Scientist: The target is a GFA family protein from an unclassified Novosphingobium: MATARCSCGQLSLEVEGEPVLNALCHCSDCRRRTGSAFGWQAYFLEAQVSPPSGQSKARSVPVAEPQTRHFCTECGTTLWWTQGLGPGLIGVPGGAFEANALEEPNASYRDENRCSWLSIPGGWTVYP

The starting nanobody, numbered sequentially along the chain, is: EVQLVESGGGLVQAGGSLRLSCVASGIDLSKHVMAWYRQPPGNERDWVATIAGGYTQYADSVKGRFTVSRDNAKNTLYLQMNSLEPEDTATYYCWDFPGNIWGQGTLVTVSS

Colleague: Every structure and binding outcome here is a prediction from a modeled interface, not a measurement.

Scientist: Is the interaction with the target likely to be reinforced by P98N?

Colleague: Yes, likely reinforced, so this becomes the parent sequence. The CDR3 proline rests against target L21 and Y109, whereas asparagine makes a backbone hydrogen bond with Y109. Binder V33 also reaches target V20, although binder H32 loses its hydrogen bonds to target Y109 and Y127. Freeing the backbone from proline's ring may help the loop settle.

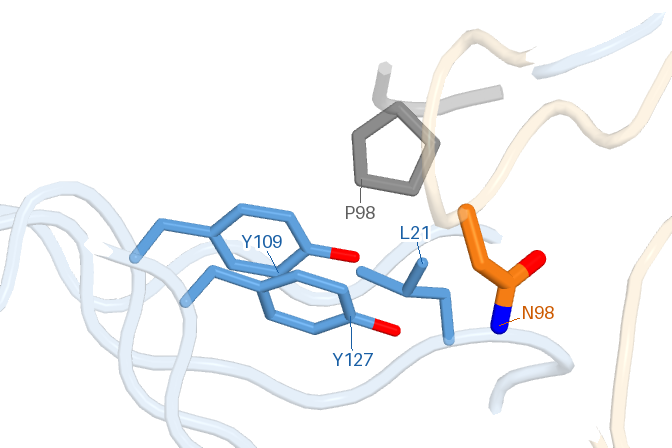
P98N beside target L21, Y109 and Y127, with the old side chain gray, the new one orange and target residues blue. These views use one predicted model apiece and draw its polar contacts as dashes; only those that persist from model to model count as bonds in the text.

Scientist: Does H32F strengthen binding?

Colleague: No, predicted binding gets much weaker. The CDR1 histidine only grazes target Y127, while phenylalanine lies against both T125 and Y127. Binder V33 loses target L89, however, so the larger ring may shift its neighbor.

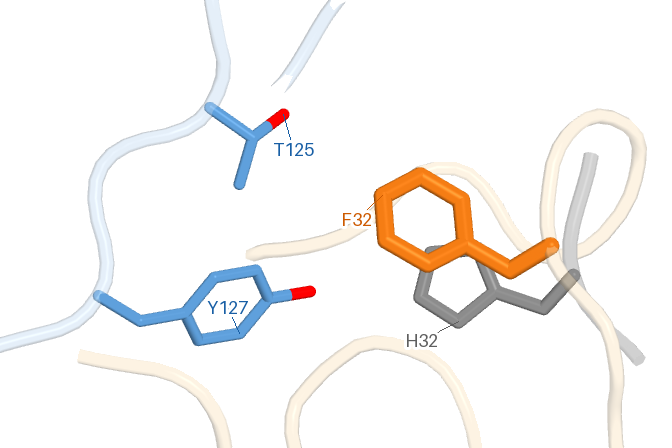
H32F beside target T125 and Y127.

Scientist: Is Q57W/F97I expected to keep, gain or lose binding?

Colleague: Likely to lose it. In CDR2, tryptophan keeps glutamine's contact with target L45, adds G88 and L89, and hydrogen-bonds to the P87 backbone. In CDR3, isoleucine trades phenylalanine's contacts with target L21, Y43 and L89 for L85, and binder Y37 loses target L85 and G86. Removing that ring may outweigh what tryptophan adds.

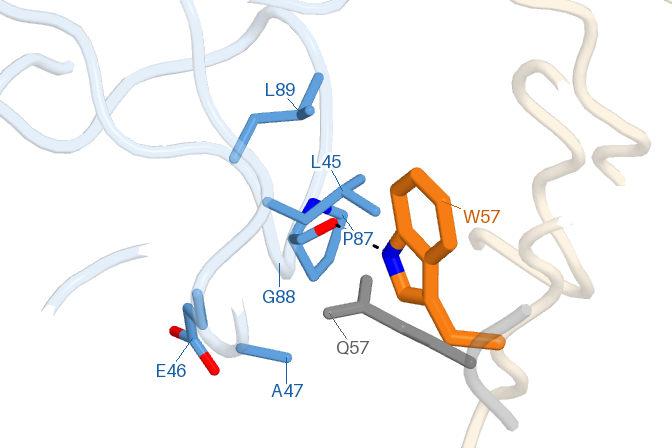
Q57W beside target L45, P87, G88 and L89.

Scientist: Would you keep Y55R or drop it?

Colleague: Either way; predicted binding hardly shifts, and the parent sequence stays. Arginine lies against target L45 and Q48 as the CDR2 tyrosine does, suggesting that no ring is needed here.

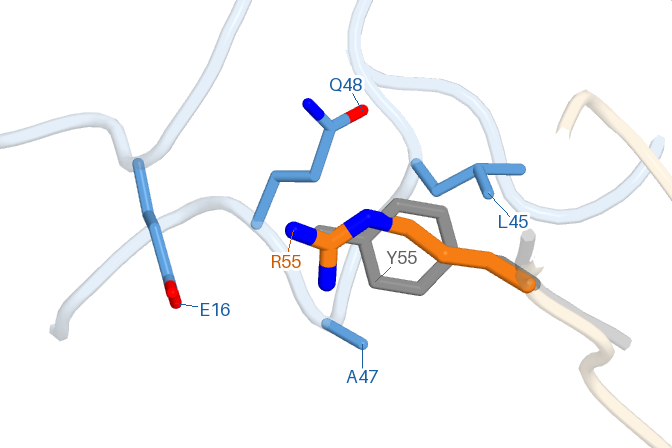
Y55R beside target E16, L45 and Q48.

Scientist: Is A52S/G99D likely to reinforce the interaction?

Colleague: No, likely badly undermined. Serine keeps the CDR2 alanine's contact with target V20, and aspartate hydrogen-bonds to target Y127, which the CDR3 glycine only brushes. But binder V33 loses target L89, and binder Y37 and W102 lose target L85. The polar gain may not repay the lost hydrophobic packing.

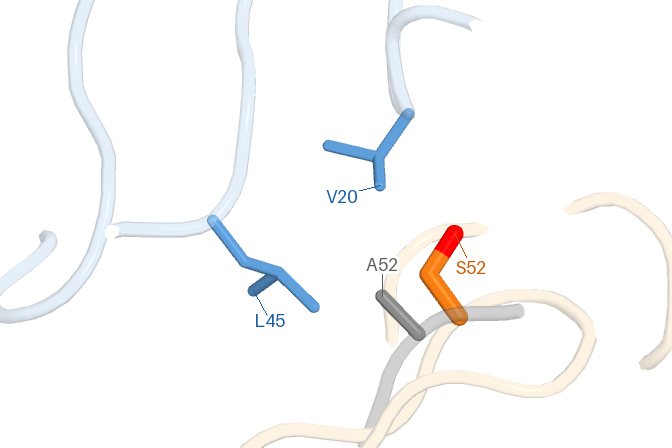
A52S beside target V20 and L45.

Scientist: Does K31Y/F97P strengthen binding?

Colleague: No, predicted binding gets far weaker. K31 in CDR1 has no stable partner, while binder F97 nestles among target L21, Y43 and L89. The variant cannot be placed reliably, so its contacts are unknown. Proline removes the aromatic ring and constrains the backbone, a plausible cause that this pair does not isolate.

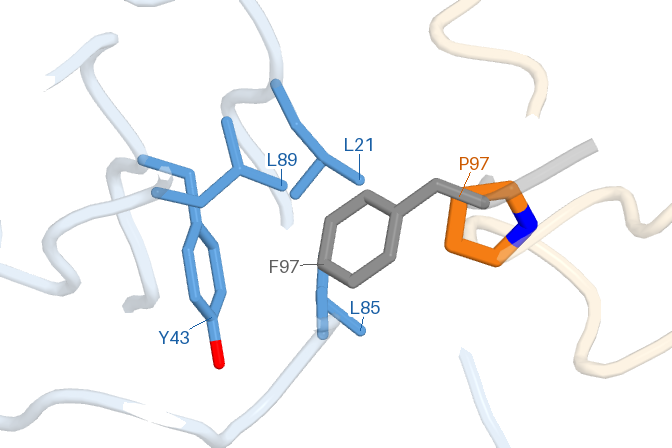
F97P beside target L21, Y43, L85 and L89.

Scientist: Should V33L/Q57V keep, gain or lose binding?

Colleague: It is likely to lose a great deal. In CDR1, leucine retains target L89 but gives up V20, and the shorter side chain at binder position 57 scarcely reaches target L45. Binder Y55 and W95 also lose target Q48 and G86, respectively. Both new residues are hydrophobic, so shape and reach seem to matter too.

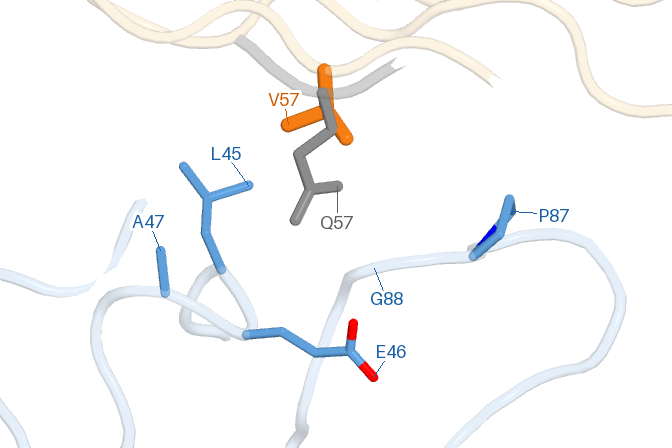
Q57V beside target L45, P87 and G88.

Scientist: Would you keep Y55S/Q57L or drop it?

Colleague: Keep it; predicted binding improves, and both substitutions enter the parent sequence. Serine largely relinquishes tyrosine's contacts with target L45 and Q48, while leucine takes glutamine's place against L45, plausibly a better nonpolar match. Elsewhere, binder H32 regains its hydrogen bond to target Y127, binder F97 reaches target Q83, and binder N98 bonds to target Y109 through its side chain instead of the backbone. Neither substitution can be credited alone.

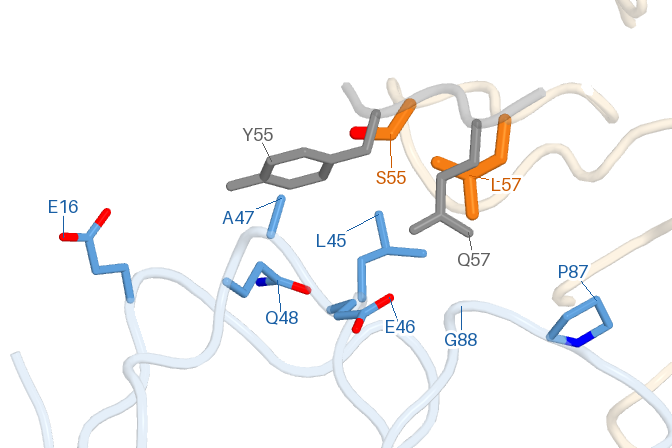
Y55S/Q57L beside target L45, Q48, P87 and G88.

Scientist: Is the interaction likely to be reinforced by V33I/N98S?

Colleague: No, likely undermined. Isoleucine adds target L21 and L89 to valine's contact with V20. Serine stays against target L21 and Y109 but lacks asparagine's hydrogen bond to Y109, perhaps because it is too short. Binder L57 also moves from target L45 to G88.

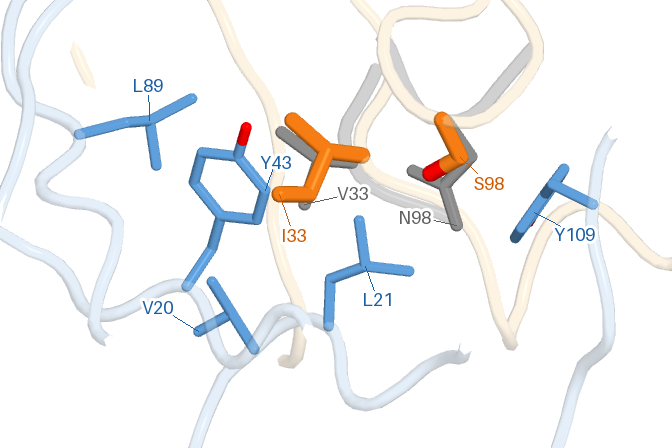
V33I/N98S beside target V20, L21, L89 and Y109.

Scientist: Does I27F/N98S strengthen binding?

Colleague: No, predicted binding gets weaker. Phenylalanine in CDR1 meets target Y127 as isoleucine does, and serine again lacks the hydrogen bond to target Y109. Sharing a decline with the previous round makes N98S the suspect, though neither round tests it alone.

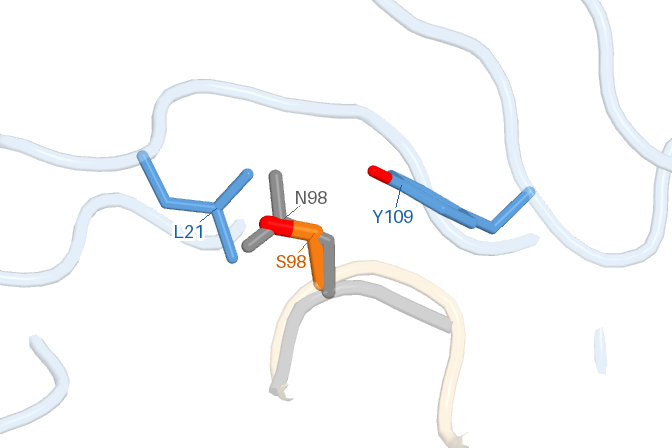
N98S beside target L21 and Y109.

Scientist: Is N98Y/G99E expected to keep, gain or lose binding?

Colleague: Likely to lose it. Tyrosine keeps contact with target L21 and Y109, adds Q41 and Y43, and hydrogen-bonds to Q41 instead of Y109. Glutamate leans on target Y109, which glycine only skims, and forms a salt bridge with R110. These gains do not explain the decline, but binder F97 loses target L21, hinting at crowding within CDR3.

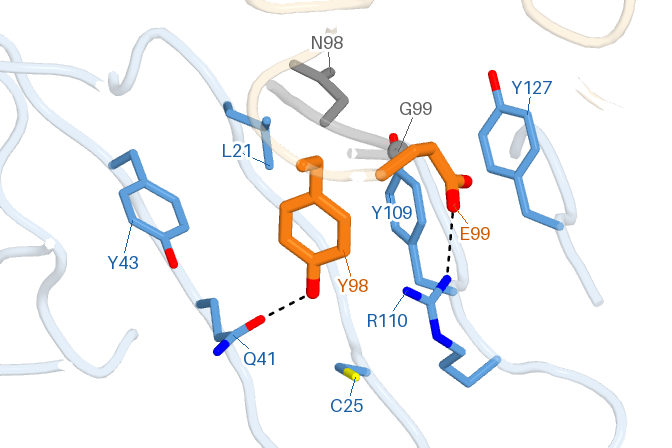
N98Y/G99E beside target L21, Q41, Y43, Y109 and R110.

Scientist: Would you keep S55T/L57S or drop it?

Colleague: Drop it; predicted binding suffers greatly. Threonine meets target L45 more fully than serine does, but binder position 57 goes from touching L45 to having no stable partner. The H32, F97 and N98 interactions that the binder gains with Y55S/Q57L disappear too. Leucine may therefore help set how the whole binder sits.

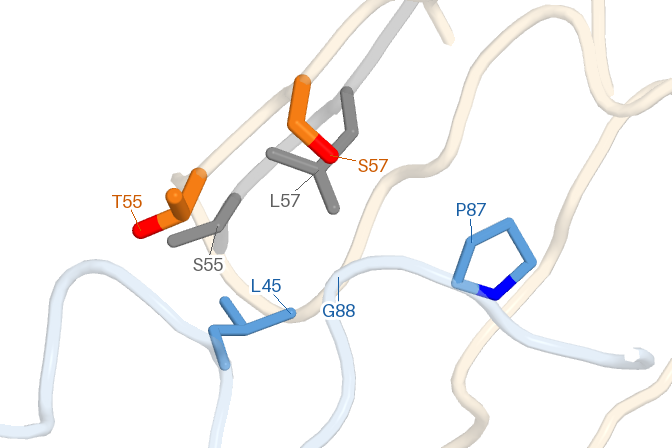
S55T/L57S beside target L45, P87 and G88.

Scientist: Is F97Y/G99A likely to reinforce the interaction?

Colleague: No, likely severely undermined. Tyrosine hydrogen-bonds to target Q83 but loses phenylalanine's contact with Y43, and alanine swaps a glancing contact with target Y109 for one with Y127. Binder H32 and N98 lose their side-chain hydrogen bonds. The added hydroxyl may sit poorly in this largely hydrophobic patch, though alanine could contribute.

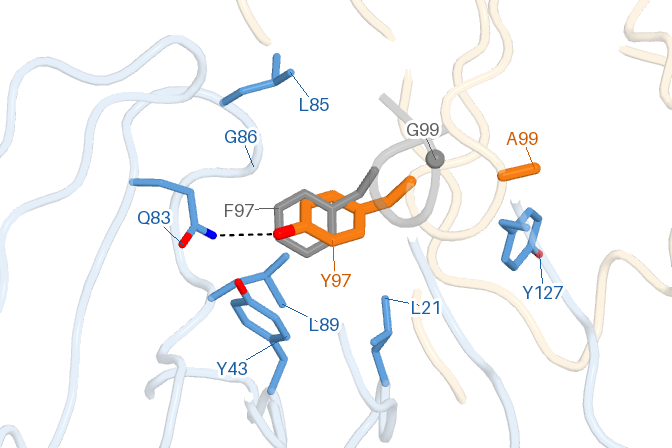
F97Y/G99A beside target L21, Y43, Q83, L89 and Y127.

Scientist: Does F97G/N98T strengthen binding?

Colleague: No, it is predicted to get much weaker. Glycine abandons the ring's contacts with target L21, Y43, Q83, G86 and L89, and merely brushes L85. Threonine stays against target L21 and Y109 without the hydrogen bond. Binder Y37 also loses target L85 and G86, so removing the ring may unsettle the framework contacts.

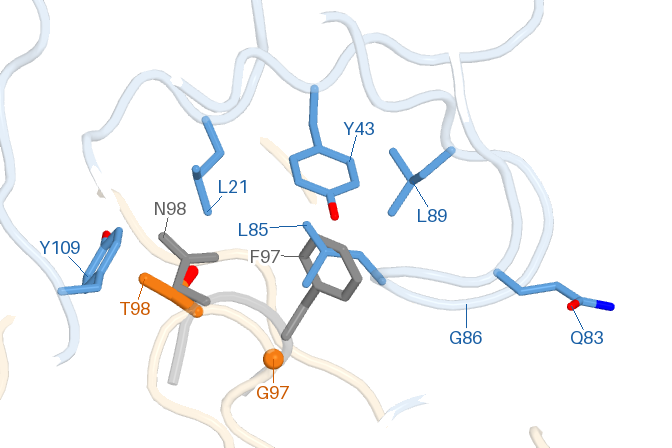
F97G/N98T beside target L21, Y43, L85, L89 and Y109.

Scientist: Would you expect F97H/N98I to keep, gain or lose binding?

Colleague: It is likely to lose heavily. Histidine leaves phenylalanine's site for target L85, while isoleucine touches target Y109 and Y127 but cannot reproduce asparagine's hydrogen bond. Binder Y37 again lets go of target L85 and G86. A smaller, more polar ring seems a poor replacement for phenylalanine.

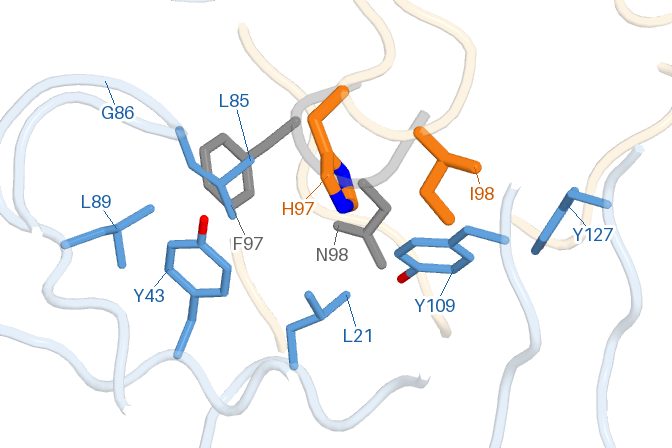
F97H/N98I beside target L21, Y43, L85, Y109 and Y127.

Scientist: Would you keep I27V/L57V or drop it?

Colleague: Drop it; predicted binding suffers. Valine at binder position 27 loses isoleucine's contact with target Y127, while valine at 57 still meets target L45. Binder H32 loses its hydrogen bond to target Y127, and binder F97 loses target Q83. Both side chains are shortened, and the looser hold around target Y127 may be part of the cost.

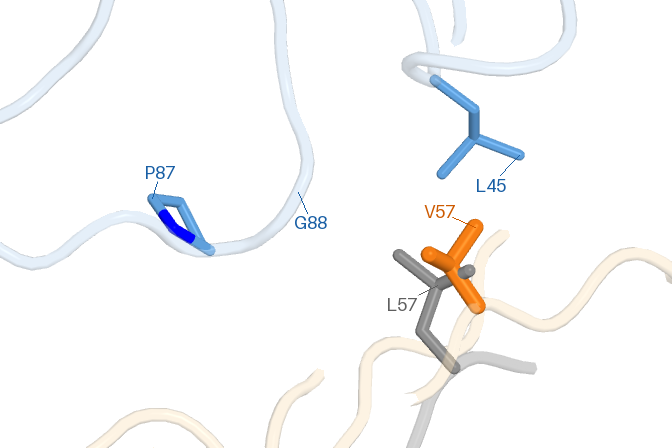
L57V beside target L45, P87 and G88.

Scientist: Is the interaction likely to be reinforced by V33T/F97Y?

Colleague: No, likely greatly undermined. In the parent sequence, V33 touches target V20 and F97 occupies the patch around target L21, Y43 and L89. The variant has no dependable modeled arrangement, so contacts cannot explain the result. Each substitution introduces a hydroxyl, which could be costly to bury there.

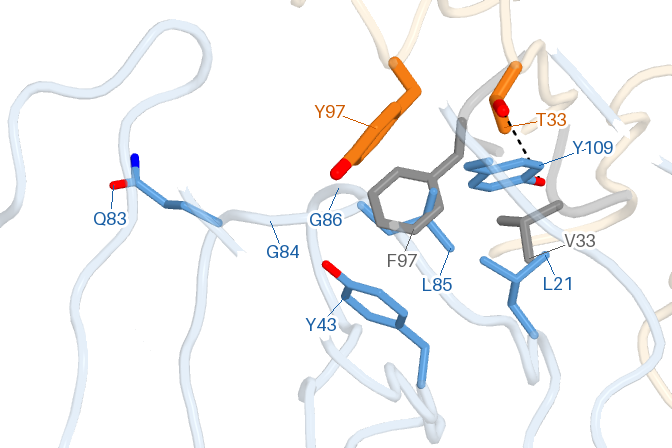
V33T/F97Y beside target L21, Y43, Q83 and L85.

Scientist: Does N100Y strengthen binding?

Colleague: No, predicted binding stays about the same, and the parent sequence is unchanged. The CDR3 asparagine lightly touches target E65 and L85. Tyrosine settles against E65, while binder W95 loses target G86. This position may be peripheral enough to accept a ring without benefit.

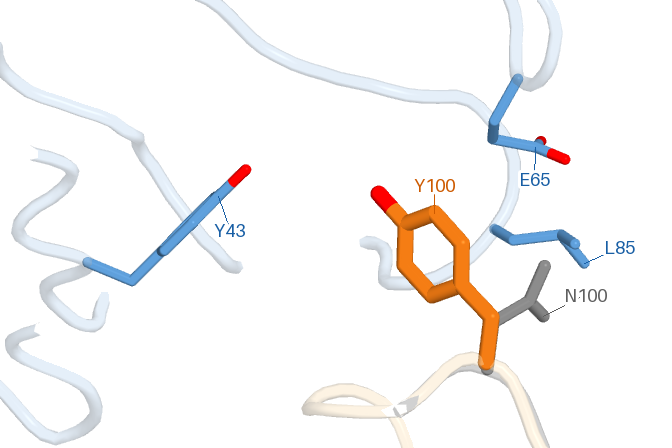
N100Y beside target Y43, E65 and L85.

Scientist: Is S30R/G99L expected to keep, gain or lose binding?

Colleague: Likely to gain it, so both substitutions are carried forward. Neither serine nor arginine at CDR1 position 30 has a lasting target contact. Leucine lies against target Y109 and Y127, where glycine hardly reaches Y109, although binder L57 loses target L45. Covering these tyrosines with a nonpolar side chain is the likelier explanation, but a contribution from arginine cannot be excluded.

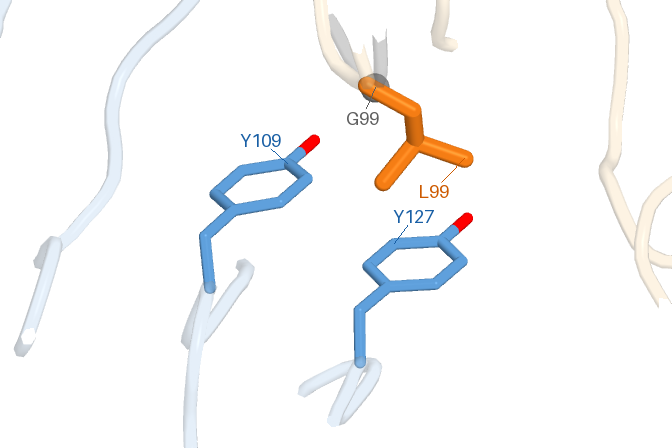
G99L beside target Y109 and Y127.

Scientist: Which design is best overall?

Colleague: The S30R/Y55S/Q57L/P98N/G99L variant, which has a confidently modeled interface and is predicted to bind far better than the starting nanobody. Its sequence is: EVQLVESGGGLVQAGGSLRLSCVASGIDLRKHVMAWYRQPPGNERDWVATIAGGSTLYADSVKGRFTVSRDNAKNTLYLQMNSLEPEDTATYYCWDFNLNIWGQGTLVTVSS

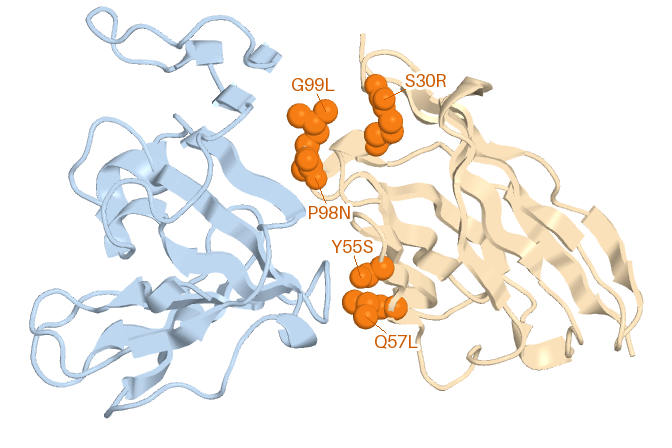
The whole final complex, with the target pale blue, the binder pale orange and side chains that differ from the start as orange spheres.

Scientist: What does this target want from a binder?

Colleague: The predictions favor a closely fitted, mostly hydrophobic surface centered on binder F97, against target L21, Y43, Q83, G86 and L89. Binder Y37, W47, W95 and W102 hold the target loop from L85 to P87, though no substitution tests them. Around target Y109 and Y127, the favored binder residues are H32 and N98 for hydrogen bonds, with I27 and L99 for nonpolar packing. The best design also keeps the small V33 and A52 against target V20, and has leucine at 57 beside target G88.

Binder positions 55 and 100 look more tolerant. The predictions argue against replacing binder F97, since every variant that does so fares worse, although each carries another substitution. They also disfavor phenylalanine at 32 and, on the evidence of paired substitutions, replacing V33 or N98 or shortening L57. Extra hydrogen bonds, or even a salt bridge, do not appear to pay when they come at the expense of the central hydrophobic packing.